Substitutions in a minibinder against an Asp23/Gls24 family protein

The target was an Asp23/Gls24 family envelope stress response protein from Bacillota, possibly a single domain of it. Its site comprised an exposed strand, parts of neighbouring helices and nearby loops.

Target sequence: MVGFSNENGNISYSEEVLAKIVGLSTMECYGVVGMVSRNASDGLWELMGIENLSKGVKIQLTDEHRLQIELFIMVEYGTKISVISNNIIQKVRYSVENYTGLKVSSITVNVQAVRV

Starting binder, 69 residues: DKKNPVIDEKFVDKLFARLGKKFGPAAANLEEEVLEEAREVGKGMHPKAANFIVALAKLFVFLVKRAQQ

All structures and binding changes were computed predictions, not laboratory measurements. Each variant carried one binder substitution and was compared with the reference, the best design up to that point. Only substitutions that gave a new reference were carried forward.

(1) Leu59 to Ile. In the binder's fourth helix, Leu59 lay against target Leu24. The variant was predicted to bind far less avidly than the reference. No reliable binding arrangement emerged. Isoleucine branches close to the backbone, which may have spoiled the fit or the helix.

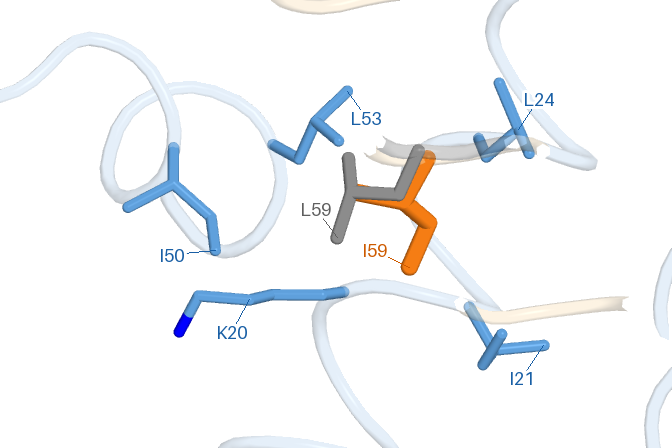
Binder Leu59 (gray) changed to Ile (orange), with target Lys20, Ile21, Leu24, Ile50 and Leu53 (blue). Only one of the repeated predictions is pictured each time, with dashes for its possible hydrogen bonds; the description keeps to bonds found in a majority of the models.

(2) Ala55 to Pro. One turn earlier, Ala55 touched target Tyr99. Modelling suggested much poorer binding, and the binder could not be placed with confidence. Proline lacks a backbone amide hydrogen and probably disrupted the helix.

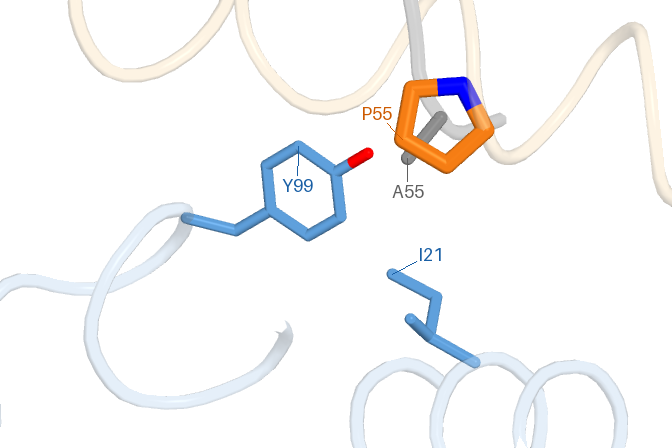
Ala55 to Pro, with target Ile21 and Tyr99.

(3) Pro47 to Ser. Pro47 began the fourth helix and rested on target Asn8. Relative to the reference, the predicted interaction was weaker. Serine kept no stable target contact, and binder His46 lost target Phe4. Proline's rigidity may have held this corner in place.

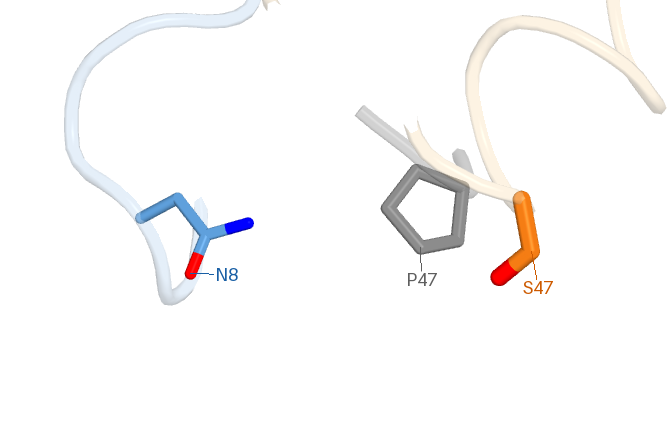
Pro47 to Ser, with target Asn8.

(4) Met45 to Leu. This loop residue had no persistent target contact. The variant was expected to bind less avidly. Leucine also stayed clear of the target, but binder Asn4 traded its hydrogen bonds with target Asn10 for one to the Asn8 backbone, and binder Pro5 left target Ile11. The effect was presumably indirect.

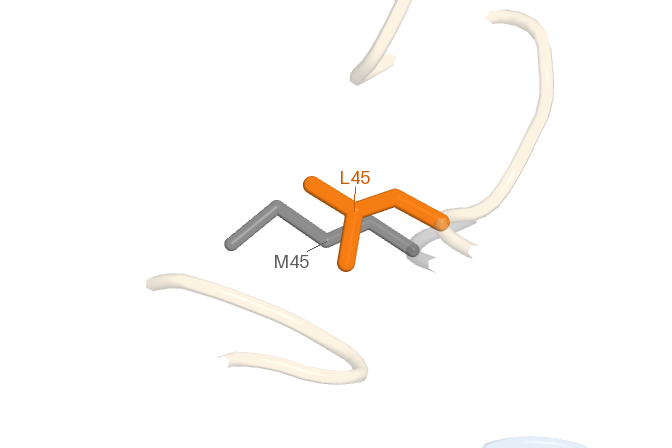
Met45 to Leu, with no target residue near enough to be drawn.

(5) Phe16 to Tyr. In the binder's first helix, Phe16 contacted target Ile50. The calculation pointed to much poorer binding, with no dependable model of the complex. The added hydroxyl may have lacked room or a polar partner.

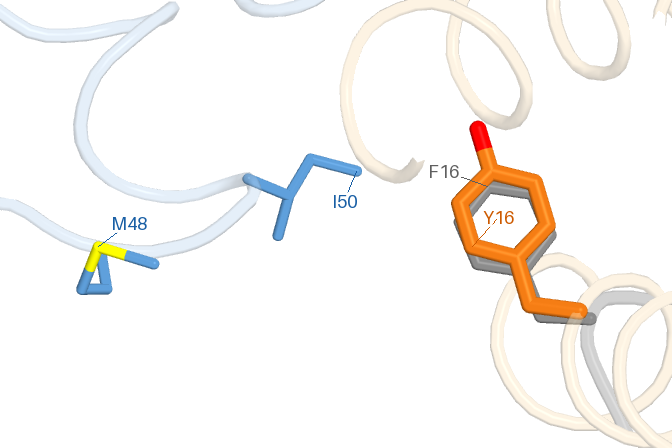
Phe16 to Tyr, with target Met48 and Ile50.

(6) Phe52 to Tyr. Phe52, in the fourth helix, sat among target Tyr13, Val17, Leu18, Ile21, Tyr99 and Thr100. The substitution made the predicted interaction far weaker and left the binder's position uncertain. Burying a hydroxyl in this largely nonpolar pocket was probably costly.

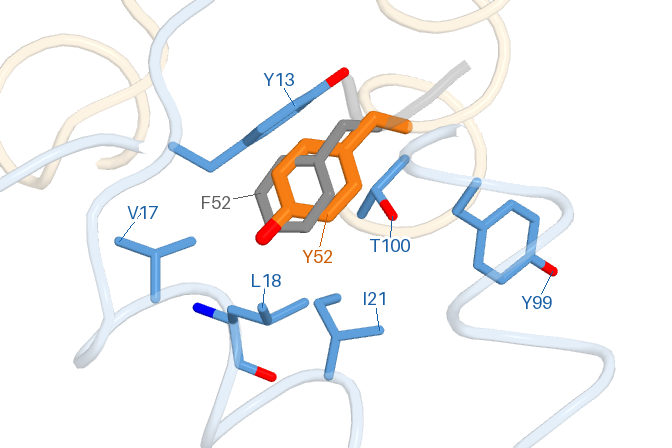
Phe52 to Tyr, with target Tyr13, Val17, Leu18, Ile21, Tyr99 and Thr100.

(7) Val12 to Glu. In the first helix, Val12 touched target Val17. The variant was predicted to bind far more avidly and became the reference. Glu12 lay along target Lys20 and formed a salt bridge with it, while binder Leu56 picked up target Val17. The charge pairing likely anchored the first helix.

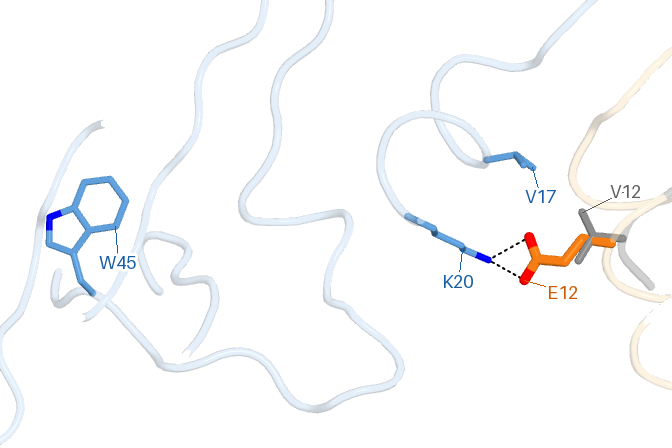
Val12 to Glu, with target Val17, Lys20 and Trp45.

(8) Asn4 to Lys. In the binder's N-terminal loop, Asn4 hydrogen-bonded to target Asn10, including its backbone. Modelling indicated much poorer binding. Lysine touched Asn10 without those bonds, and binder His46 lost target Phe4, Asn6 and Gly9. The short amide may have helped align both binder loops.

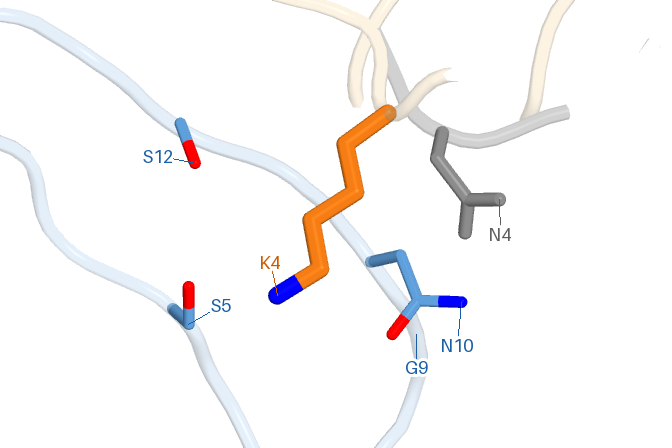
Asn4 to Lys, with target Ser5, Gly9, Asn10 and Ser12.

(9) Asn4 to Met. The same hydrogen-bonding asparagine was replaced by a nonpolar residue. The predicted interaction was far weaker than the reference's. Methionine merely leaned on target Asn10, and binder His46 shed the same contacts. The shared result implicated loss of the amide more than lysine's charge.

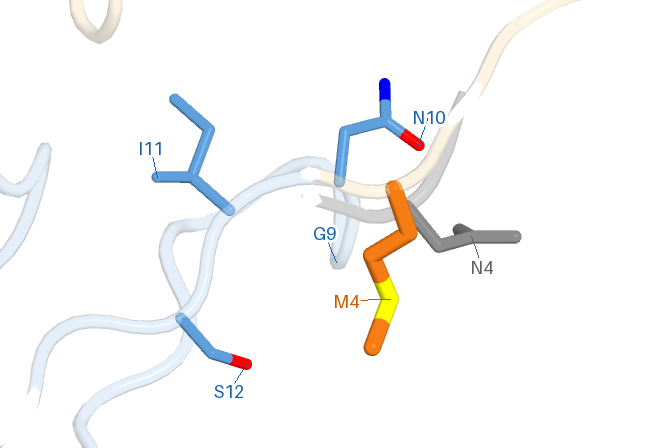
Asn4 to Met, with target Gly9, Asn10, Ile11 and Ser12.

(10) Lys48 to Ala. Early in the fourth helix, Lys48 hydrogen-bonded to the backbone of target Asn98 and touched Thr100 and Gly101. This variant was expected to bind more avidly and became the reference. Ala48 met target Phe4 and Ile11, binder Phe52 gained a backbone hydrogen bond with target Tyr99, and binder Ala55 reached target Ile21. Although some other contacts lapsed, the small side chain apparently let the helix seat better.

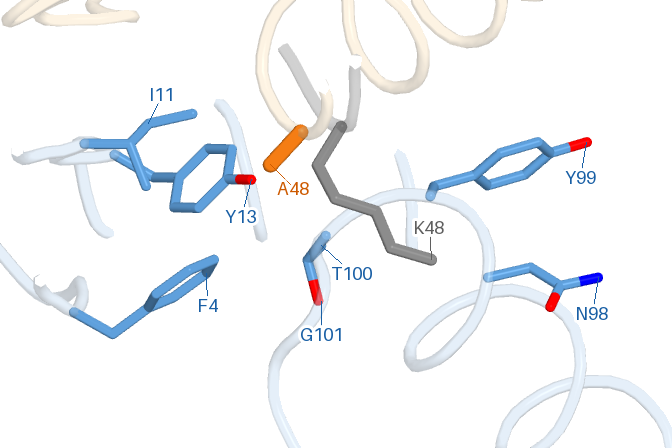
Lys48 to Ala, with target Phe4, Ile11, Tyr13, Asn98, Tyr99, Thr100 and Gly101.

(11) Leu63 to Met. Late in the fourth helix, Leu63 rested against target Ile50. The calculation suggested essentially unchanged binding, so leucine stayed. Methionine kept that contact, consistent with a position tolerant of different side-chain shapes.

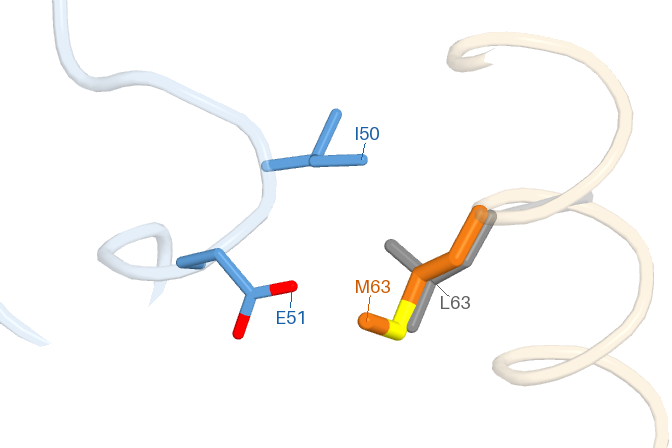
Leu63 to Met, with target Ile50 and Glu51.

(12) Glu9 to Asn. In the first helix, Glu9 lay against the like-charged target Glu16. The predicted interaction was neither appreciably stronger nor weaker, and glutamate was retained. Asparagine only grazed target Ser14, Glu16, Val17 and Lys20. Relief of repulsion may have been offset by lost packing.

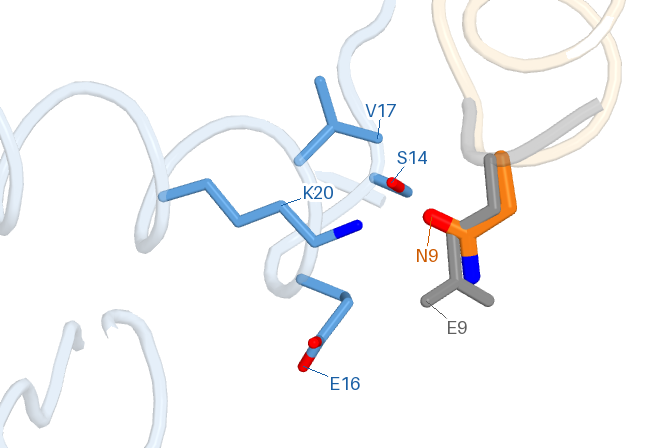
Glu9 to Asn, with target Ser14, Glu16, Val17 and Lys20.

(13) Lys58 to Glu. From the fourth helix, Lys58 hydrogen-bonded to target Tyr99. The variant was predicted to bind less avidly. Glutamate made no lasting target contact, probably because this shorter, oppositely charged side chain could not reproduce the bond.

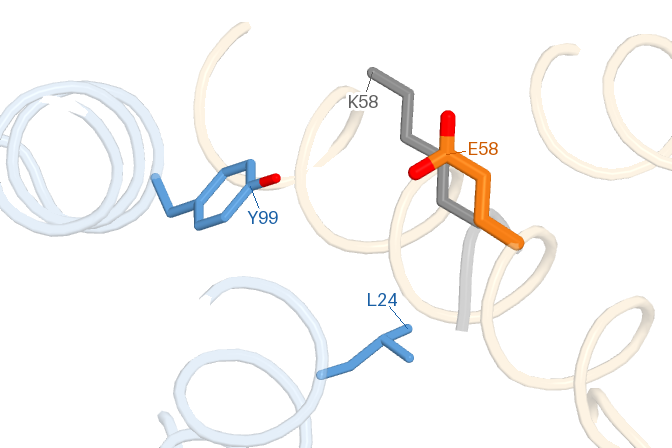
Lys58 to Glu, with target Leu24 and Tyr99.

(14) Leu59 to Asn. In the current reference, Leu59 contacted target Lys20, Ile21 and Leu24. Modelling suggested poorer binding. Asparagine retained Leu24 and hydrogen-bonded to the Lys20 backbone, but lost Ile21. Since nonpolar isoleucine had fared far worse than its own reference, leucine's shape seemed to matter as well as its hydrophobicity.

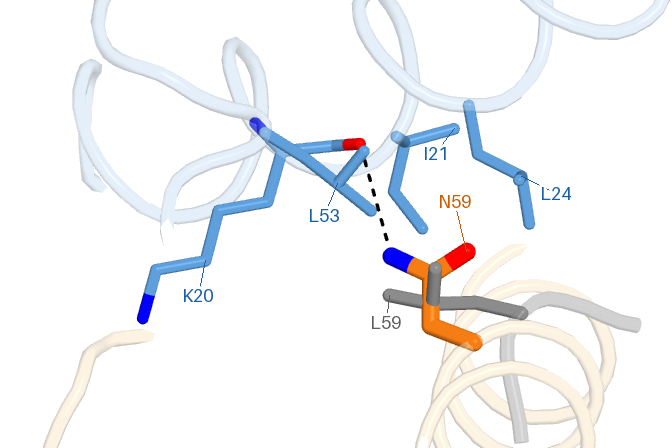
Leu59 to Asn, with target Lys20, Ile21, Leu24 and Leu53.

(15) Glu12 to Ile. Glu12 provided the salt bridge to target Lys20. The substitution made the computed interaction far weaker, and no credible complex was obtained. Like the original valine, isoleucine could not pair with lysine, supporting a role for the negative charge.

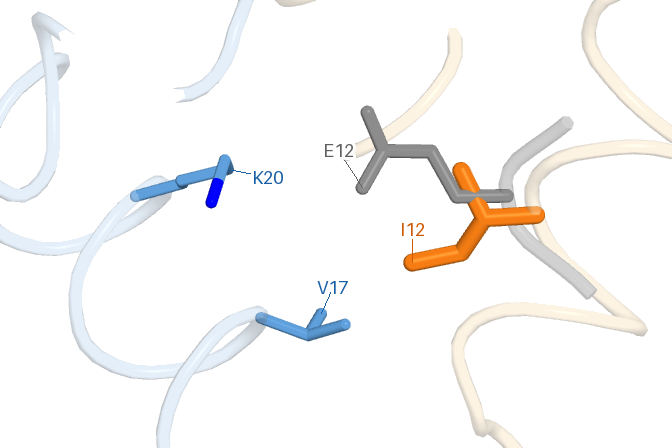
Glu12 to Ile, with target Val17 and Lys20.

(16) Ala55 to Leu. Ala55 now touched both target Ile21 and Tyr99. The variant was expected to bind far less avidly. Leucine kept both partners, so the contacts did not explain the decline. Its bulk may have hindered close approach of the helix.

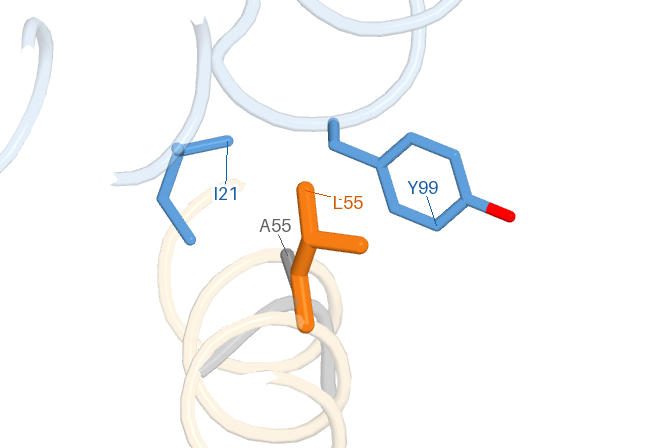
Ala55 to Leu, with target Ile21 and Tyr99.

(17) Leu63 to Arg. Leu63 again had target Ile50 as its partner. The calculation indicated better binding, and the variant became the reference. Arginine kept Ile50, hydrogen-bonded to its backbone and reached target Glu51, while binder Glu9 bonded to target Ser14. Arginine's polar tip, which leucine and methionine lack, apparently outweighed the nearby like charge of target Lys20.

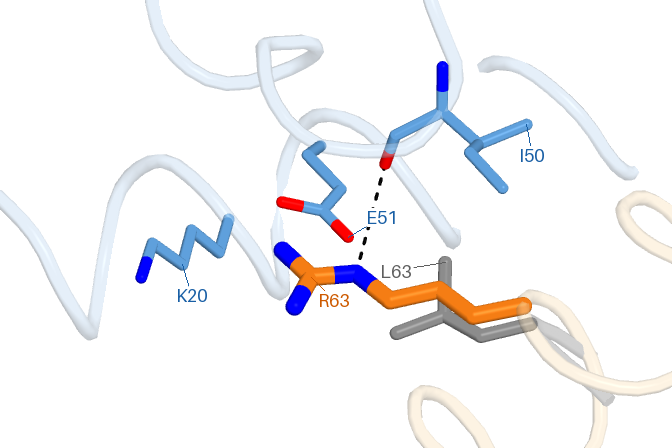
Leu63 to Arg, with target Lys20, Ile50 and Glu51.

(18) Ala55 to Arg. Ala55 still lay against target Ile21 and Tyr99. Relative to the reference, the predicted interaction was weaker. Arginine kept both, adding a hydrogen bond to target Ser25 and a salt bridge to target Glu28. However, binder Phe52 and Lys58 lost their bonds to Tyr99, and binder Ala48 left target Ile11. As with leucine, bulk probably interfered, though the new polar contacts may have softened the cost.

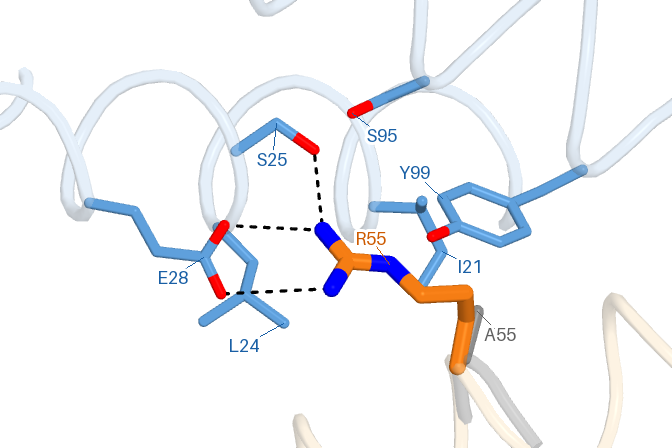
Ala55 to Arg, with target Ile21, Leu24, Ser25, Glu28, Ser95 and Tyr99.

(19) Pro5 to Asn. In the N-terminal loop, Pro5 touched target Ile11 and shared a backbone hydrogen bond with target Ser12. The variant was predicted to bind about as avidly as the reference, and proline stayed. Asparagine preserved both contacts and bonded to the target Asn10 backbone, while binder Asn4 lost its bond to that backbone, a seemingly even exchange.

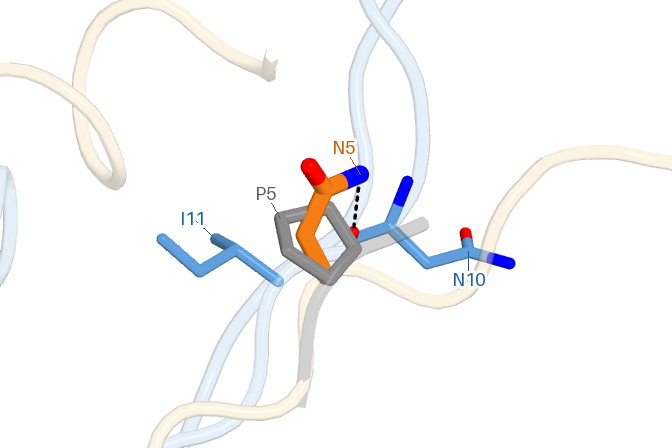
Pro5 to Asn, with target Asn10 and Ile11.

The best design was variant 17, which combined Val12 to Glu, Lys48 to Ala and Leu63 to Arg. Its interface was modelled with confidence, and it was predicted to bind far better than the starting design.

Final sequence: DKKNPVIDEKFEDKLFARLGKKFGPAAANLEEEVLEEAREVGKGMHPAAANFIVALAKLFVFRVKRAQQ

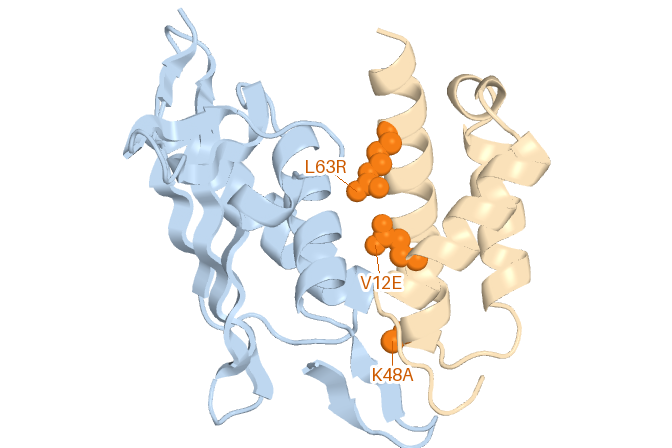
The final complex, with the target pale blue, the binder pale orange and side chains differing from the start as orange spheres.

Overall, the predictions favored a closely seated nonpolar helix face bordered by polar anchors. Binder Phe52 filled the pocket around target Tyr13, Ile21 and Tyr99, Leu59 covered target Ile21 and Leu24, and alanines suited positions 48 and 55. Around this core, the models preferred acidic Glu12 opposite target Lys20, Arg63 at target Ile50 and Glu51, and Lys58 at target Tyr99. The N-terminal loop paired with the target strand through its backbone and the amide of Asn4. Binder positions 5 and 9 tolerated asparagine, whereas Met45 and Pro47 were better left alone. The predictions disfavored hydroxyls on binder Phe16 or Phe52, proline or bulk at 55, isoleucine or asparagine at 59, an acid at 58, nonpolar residues at 12, and long side chains in place of Asn4.